This site on UPF0102 protein CH330_03740, from Bacteria division WOR-3, poses a problem of mixed chemistry: a helix bearing charged, polar and hydrophobic side chains lies beside a strand edge with free backbone hydrogen-bonding groups. The structures and binding changes described here are computed, not measured.

Target sequence: MNRKAVGQKGEQLACDFLKEKGYRILDRNHRSRLGEIDIVCNDSGAIVFVEVKTRTSNRFGLPAESVGPQKQKRLRRLAQEYLITHQLEQCDVRFDVLSIMLSSEPPAIEHIYGAF

Starting minibinder, 85 residues: MEEIVRELLRAPSEEQLRRLLRGEEIEIEVVVDGVRYRLFVSNLNDDGDPDNALLVVFARAEGEGPYRAYVLKEDEVDRLRRRVQ

Predicted structure:
Amino acid sequence: MNRKAVGQKGEQLACDFLKEKGYRILDRNHRSRLGEIDIVCNDSGAIVFVEVKTRTSNRFGLPAESVGPQKQKRLRRLAQEYLITHQLEQCDVRFDVLSIMLSSEPPAIEHIYGAF
Amino acid sequence: MEEIVRELLRAPSEEQLRRLLRGEEIEIEVVVDGVRYRLFVSNLNDDGDPDNALLVVFARAEGEGPYRAYVLKEDEVDRLRRRVQ
Repeated sequence: MNRKAVGQKGEQLACDFLKEKGYRILDRNHRSRLGEIDIVCNDSGAIVFVEVKTRTSNRFGLPAESVGPQKQKRLRRLAQEYLITHQLEQCDVRFDVLSIMLSSEPPAIEHIYGAF
Repeated sequence: MEEIVRELLRAPSEEQLRRLLRGEEIEIEVVVDGVRYRLFVSNLNDDGDPDNALLVVFARAEGEGPYRAYVLKEDEVDRLRRRVQ
């Protein structure tokens, strides 16, 4: 499975996982000149921006869930741009990470709530 | 949120405001009703022209819960511009 197919499968699993938790998916693969947000969803009124990390190796559990300061800044800018574009002038916002191991059976998903 | 924004309009230093208006993110802390909030304020227009500033704040109390997000209104942005003119 090539990298594009791996990423697409991971993203679909992430969406299914979030829907099963009761989240409502608002947008997928949101792109702008600032970059890309994998999933935007609603969790009980909060707008949640989700980064999906898809892996094909069996190295589950590494501290790869941390997001460095520069990436945090970029994700905040992307989220802020999303709010302006969708005229969401005031709302609750959260950033989550989903880590997905495709080599597991069934695929293993770690949900990092409010990663930063 | 109104009180948090009121503090944001006065709290940053002139150096922080100049950076923000040029397009940089700034981070500040404010205290409202005894609660400390961490604020990340961004300018989505990074062309270096303060007249084009488009400011959004993400505010969170002492490390818990989601951010409270607010898009600053033009009159609020104007108040920040005046502090560095």

The binder lays its sheet against the target helix and pairs its fourth strand with the strand edge. Swaps always name binder positions, and each variant is built from, and compared with, the best design so far.

## Variant 1: E25R+F40H

Binder loop residue Glu25 touches target Lys73 and forms a salt bridge with target Arg76, which Phe40 on binder strand 2 also contacts. The pair is predicted to be roughly neutral for binding and is not kept. Arg25 hydrogen-bonds to the target's Lys73 backbone but approaches its like-charged Arg77, while His40 retains the Arg76 contact. Gains and losses may cancel.

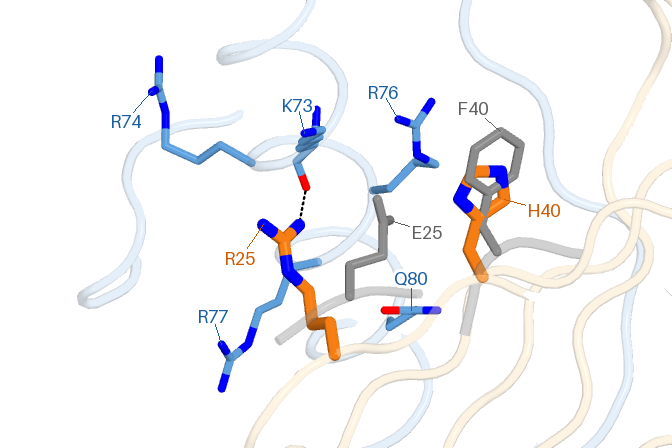
E25R+F40H beside target Lys73, Arg76, Arg77 and Gln80, with old side chains gray, new ones orange and target residues blue. In every panel, a dashed line is a polar contact in that particular model; the text goes by what most predictions agree on, which may be fewer bonds.

## Variant 2: G23R+F40L+F58L+R68K

Binder Gly23 and Phe40 meet target Arg77 and Arg76, respectively, and binder Arg68 grazes the strand edge. Phe58, on binder strand 3, spans target Arg76, Ala79, Gln80, Leu83, Val93 and Phe95. The computed effect on binding is about neutral, and nothing is kept. Leu58 reaches only Arg76 and Gln80, but a salt bridge from Lys68 to target Asp92 may compensate.

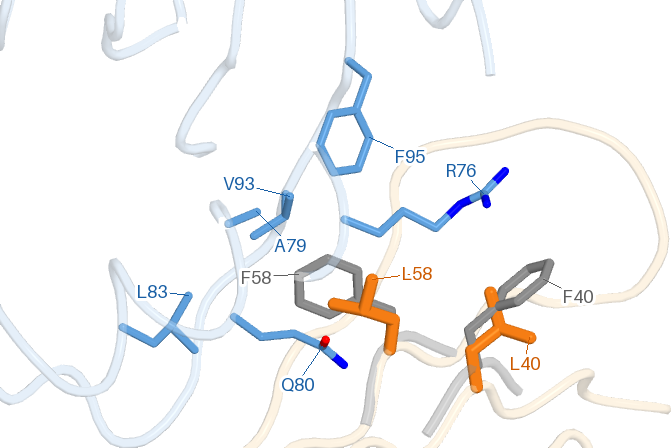
F58L+F40L near target Arg76, Gln80, Leu83, Val93 and Phe95.

## Variant 3: V56A+R68L

Val56, on binder strand 3, rests against target Gln80 and Ile84, while Arg68, on strand 4, skims target Cys91 and Asp92. These swaps bring a predicted improvement in binding, and both are carried forward. Ala56 touches only Gln80, which gains backbone hydrogen bonds with binder Leu44 and Leu54. Leu68 remains peripheral. Alanine may let the sheet settle around Gln80, although neither swap is tested alone.

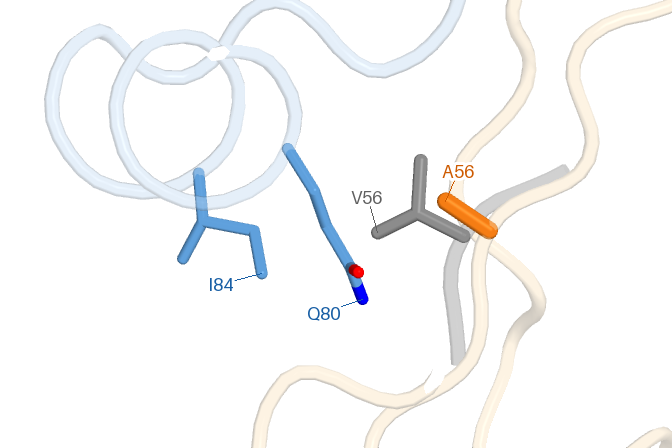
V56A beside target Gln80 and Ile84.

## Variant 4: L55Y+A56L+Y67I+V71K

Binder Leu55 grazes target Gln80, and Ala56 rests on it. On binder strand 4, Tyr67 covers target Phe95 and Phe116, and Val71 meets target Ile84 and Glu89. This variant is expected to bind less avidly and is dropped. Leu56 adds helix contacts and Lys71 pairs with the Glu89 charge, but Ile67 misses Phe116 and binder Leu44 loses its backbone hydrogen bonds. Those losses plausibly dominate.

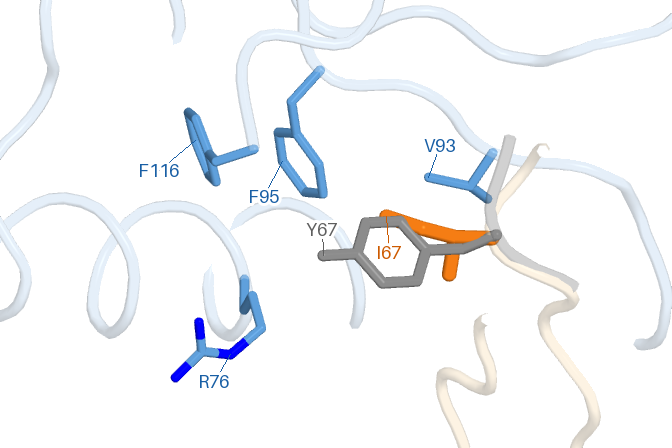
Y67I near target Val93, Phe95 and Phe116.

## Variant 5: L44F+L68E

Binder loop residue Leu44 contacts target Arg77, Gln80 and Glu81, while Leu68 lies near target Asp92. Predicted affinity worsens sharply, and the pair is discarded. No reliable pose emerges, so crowding by the ring and repulsion between the acids remain conjectures.

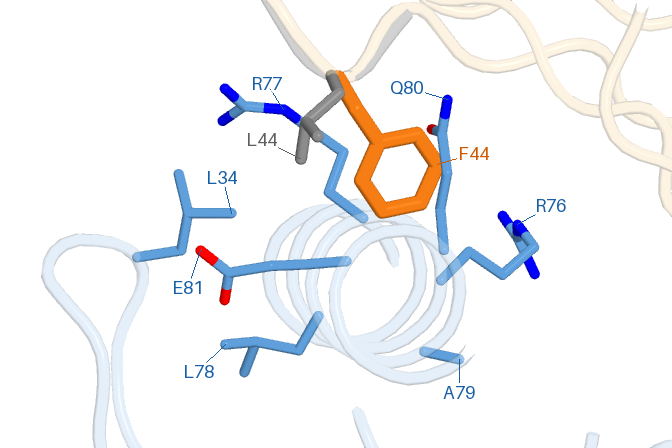
L44F overlaid on the earlier pose, near target Arg77, Gln80 and Glu81.

## Variant 6: L54T+Y67V

Binder loop residue Leu54 makes a backbone hydrogen bond with target Gln80. Tyr67 pairs with the target's Val93 backbone and covers its Phe95 and Phe116. The swaps amount to a large downgrade in predicted binding and are set aside. The complex cannot be modelled confidently, though valine may be too short to replace the ring.

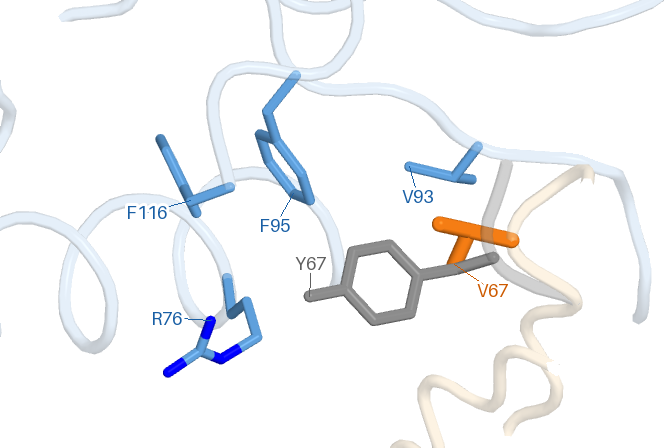
Y67V overlaid on the earlier pose, near target Val93, Phe95 and Phe116.

## Variant 7: A56Y+V71K

Binder Ala56 touches target Gln80, and Val71 meets target Ile84 and Glu89. The computed effect is unfavorable for binding, so neither swap is kept. Tyr56 reaches target Leu83, Ile84 and the Leu88 backbone, and Lys71 preserves strand pairing, yet binder Leu54 loses its bond to Gln80. Bulk at position 56 may disturb the neighboring fit despite adding contacts.

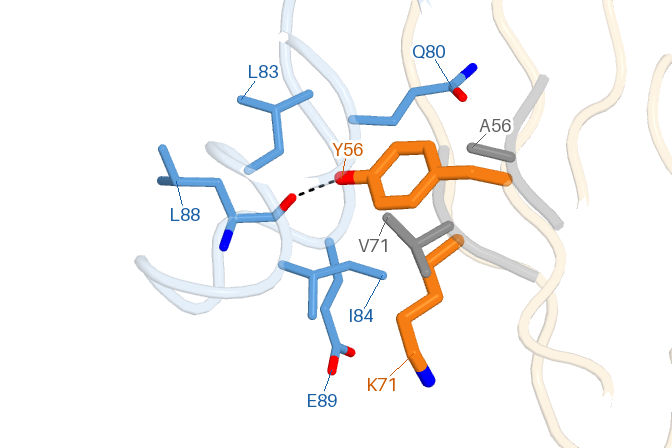
A56Y+V71K beside target Gln80, Leu83, Ile84, Leu88 and Glu89.

## Variant 8: R60E+Y67L

Arg60, on binder strand 3, brushes target Phe116, against which binder Tyr67 rests. Introducing the pair gives a steep decline in predicted binding, and it is dropped. Without a dependable pose the cause is uncertain, but lost aromatic packing would fit the earlier Tyr67 swaps.

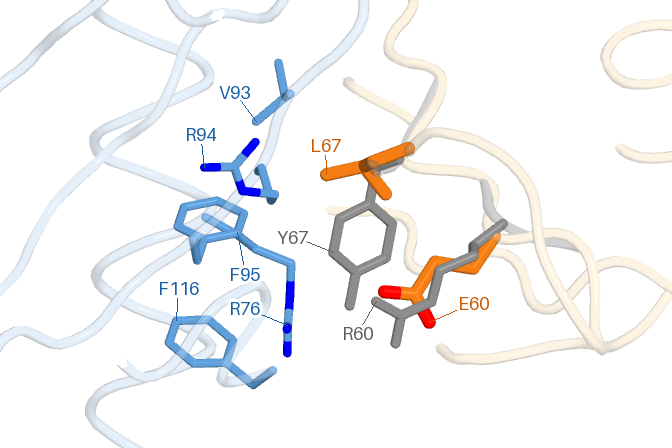
Y67L+R60E overlaid on the earlier pose, near target Arg94, Phe95 and Phe116.

## Variant 9: S42T+G65R+P66E+D78E

Ser42, on binder strand 2, hydrogen-bonds to target Gln80, and loop residue Pro66 touches target Asp92 and Arg94. Binder Gly65 and helical Asp78 make no lasting contact. This variant is expected to bind more avidly and becomes the best design so far. Thr42 meets target Arg77, Arg65 reaches target Tyr113 and Gly114, and Glu66 forms a salt bridge with Arg94 despite nearby Asp92. Glu78 stays uninvolved. The loop's wider reach may help, but no swap is isolated.

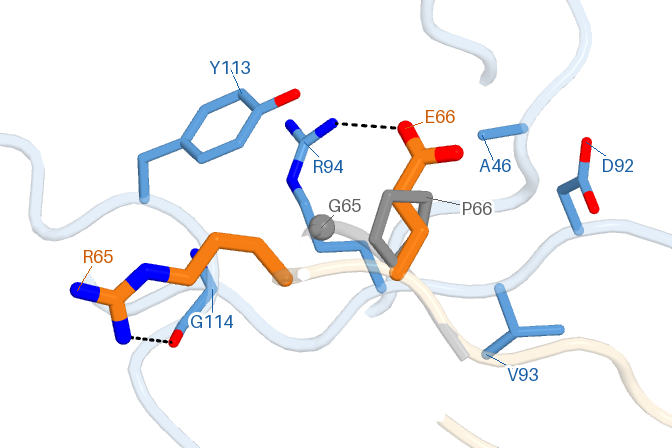
P66E+G65R beside target Asp92, Arg94, Tyr113 and Gly114.

## Variant 10: N45I+F58E+L68K+A69Y

Binder Phe58 bridges the target's helix and strand, Ala69 pairs with the backbone of target Cys91, and binder Asn45 and Leu68 are peripheral. Modelled affinity falls greatly, and the variant is discarded. Tyr69 gains broad contacts, but Glu58 loses target Ala79, Leu83 and Val93. A charge in this largely hydrophobic patch is probably costly.

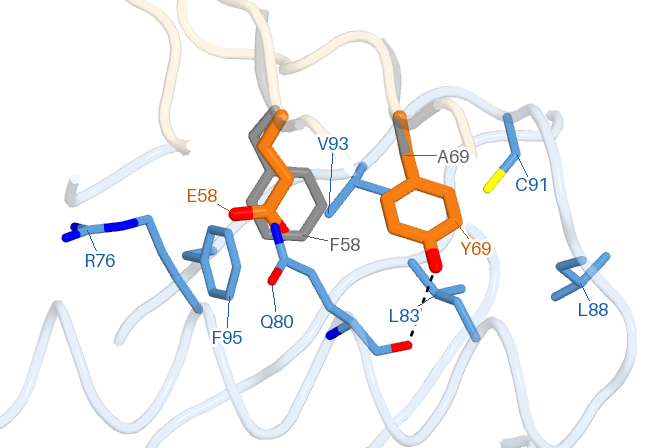
A69Y+F58E among target Arg76, Gln80, Leu83, Cys91, Val93 and Phe95.

## Variant 11: E25W+L54E+R65H+L68Y

Binder Glu25 pairs with target Arg76, and Arg65 lies on target Tyr113 and Gly114. The two leucines make only glancing contact. The set is a major downgrade in predicted binding and is not retained. With the binder's placement uncertain, contacts cannot explain the loss.

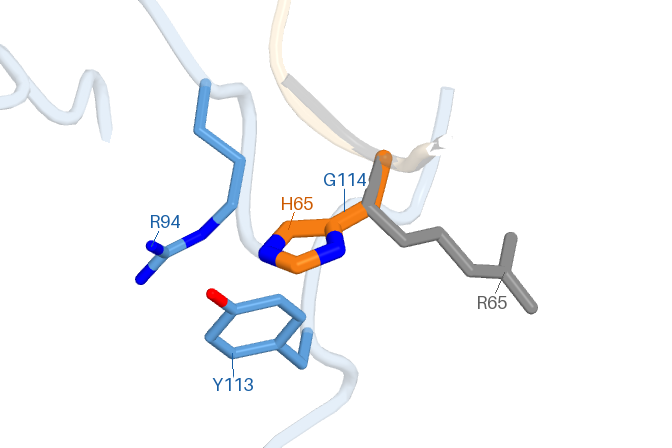
R65H overlaid on the earlier pose, near target Arg94, Tyr113 and Gly114.

## Variant 12: L44V+D46E+E66D+L68E

Binder Leu44 contacts target Arg77, Gln80 and Ile84. The loop acids Asp46 and Glu66 pair with target Arg33 and Arg94, respectively, while Leu68 skims the strand edge. The computed effect on binding is strongly unfavorable, and nothing is kept. The binder adopts a different pose, with Val44 on target Gly45 and Asp66 on target Ile25 and Arg28. The original fit may depend on side-chain length, or suffer from the added acid.

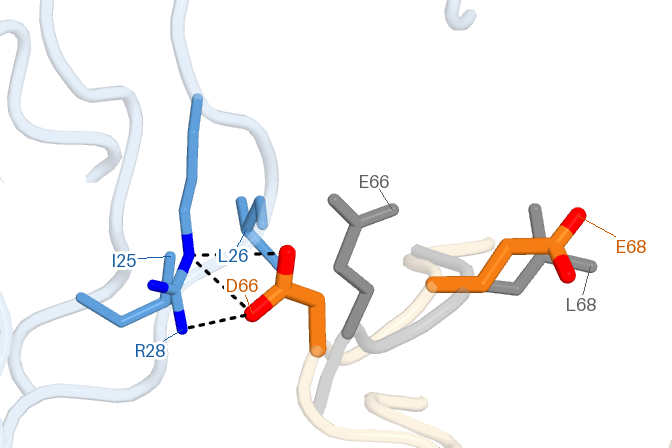
E66D+L68E near target Ile25, Leu26 and Arg28, with the old binder overlaid on the new pose.

## Variant 13: L44K+N45D+L54M+A69Q

Binder Leu44 sits on target Gln80 and Ile84, Asn45 and Leu54 graze the same helix, and Ala69 pairs with target Cys91. These swaps produce a severe decline in predicted binding and are dropped. No trustworthy pose results, though Lys44 could be repelled by target Arg77.

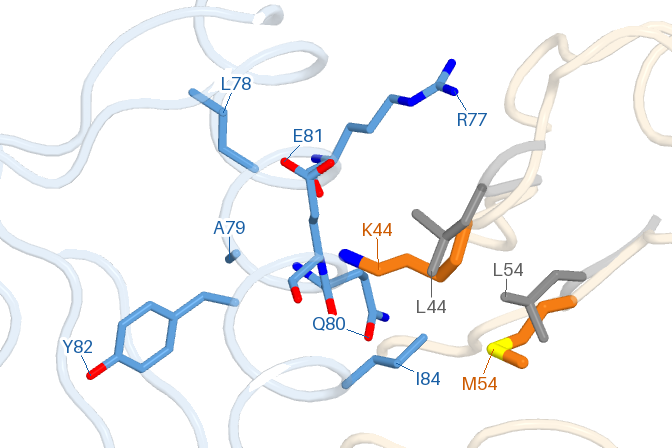
L44K+L54M overlaid on the earlier pose, near target Arg77, Gln80, Glu81 and Ile84.

## Variant 14: E25N+R65Y

Binder Glu25 supplies the salt bridge to target Arg76, and Arg65 covers target Tyr113 and Gly114. The variant is expected to bind far less avidly and is set aside. Its pose is unresolved. Since variant 1 tolerates losing Glu25, suspicion leans toward R65Y, although the background and replacement differ.

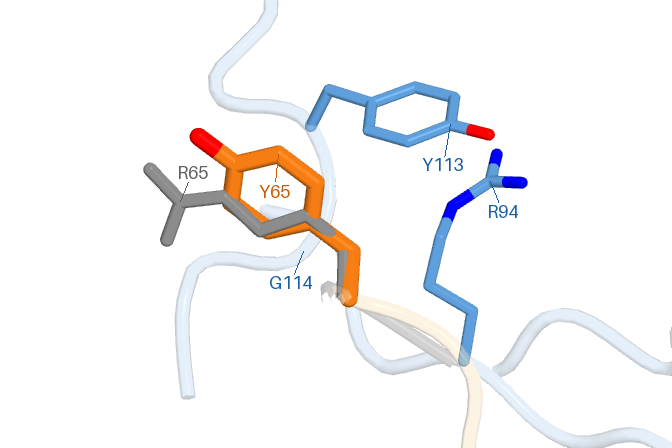
R65Y overlaid on the earlier pose, near target Arg94, Tyr113 and Gly114.

## Variant 15: A11R+E66I+L68R+A69G

Binder Glu66 pairs with target Arg94, and Ala69 with target Cys91. Binder Leu68 is marginal, and helical Ala11 lacks stable contact. Predicted affinity is roughly maintained, leaving the best design so far unchanged. Ile66 lies against target Asp92 and Arg94, Gly69 loses its strand hydrogen bond, and the new arginines hardly engage. Packing may substitute for the lost salt bridge.

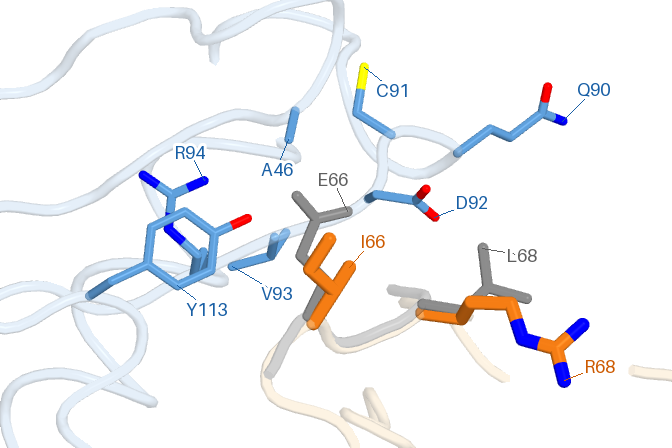
E66I+L68R near target Cys91, Asp92 and Arg94.

## Variant 16: M1L+G23K+F58V+R65I

Binder Phe58 fills the patch around target Leu83 and Phe95, and Arg65 meets target Tyr113 and Gly114. Binder Met1 and Gly23 contribute little contact. The combination is a large downgrade in computed binding and is discarded. No convincing pose is available, but the shorter, branched side chains at positions 58 and 65 may fail to reach their partners.

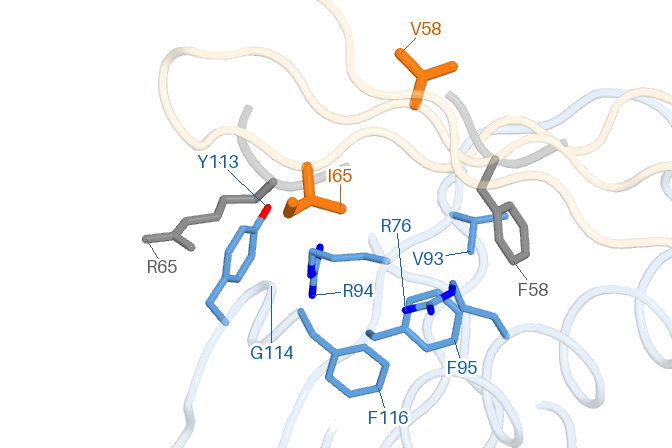
F58V+R65I overlaid on the earlier pose, near target Arg76, Val93, Phe95 and Tyr113.

## Variant 17: N43W+A56S+Y67M+A69L

On the binder's sheet, Asn43 grazes target Arg77, Ala56 touches target Gln80, and Tyr67 and Ala69 pair with the strand edge. The predicted effect on binding is unfavorable, and the swaps are not kept. Trp43 hardly engages and Ser56 hydrogen-bonds to Gln80. Met67 loses target Phe116, while Leu69 trades strand pairing for contact with target Gln80 and Leu83. A poorer fit along binder strand 4 may be responsible.

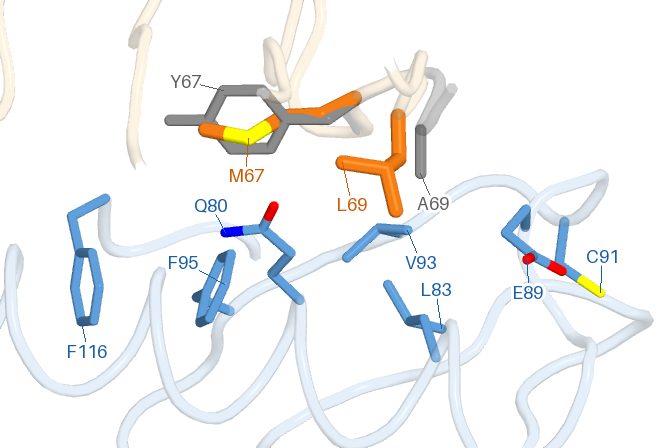
Y67M+A69L near target Gln80, Leu83, Cys91, Phe95 and Phe116.

## The resulting design

The best design overall is variant 9, which carries S42T+V56A+G65R+P66E+R68L+D78E. It has a confidently modelled interface and is predicted to bind better than the start.

Final sequence: MEEIVRELLRAPSEEQLRRLLRGEEIEIEVVVDGVRYRLFVTNLNDDGDPDNALLAVFARAEGEREYLAYVLKEDEVERLRRRVQ

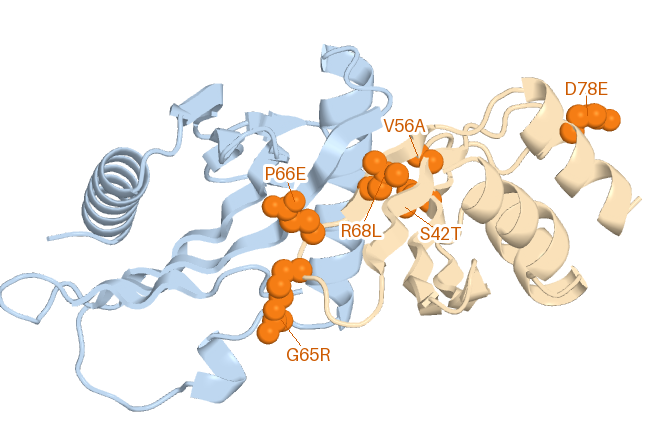
The final complex, with the target pale blue, the binder pale orange and side chains that differ from the start as orange spheres.

The predictions favor a binder strand that pairs with target Cys91 and Val93, with binder Tyr67 covering target Phe95 and Phe116. Against the target helix, they favor binder Leu44, a small Ala56 and a hydrophobic Phe58, where leucine is tolerated in one combination. At the rim, they favor binder Arg65 against target Tyr113 and Gly114. Acids at binder positions 25, 46 and 66 complement target Arg76, Arg33 and Arg94, although those at 25 and 66 are sometimes replaceable.

Because every variant combines swaps, these preferences are inferences. In the binder, the predictions argue against bulk at 56 or 69, glutamate or valine at 58, a nonaromatic residue at 67, glutamate at 68, and replacing Leu44 or Arg65.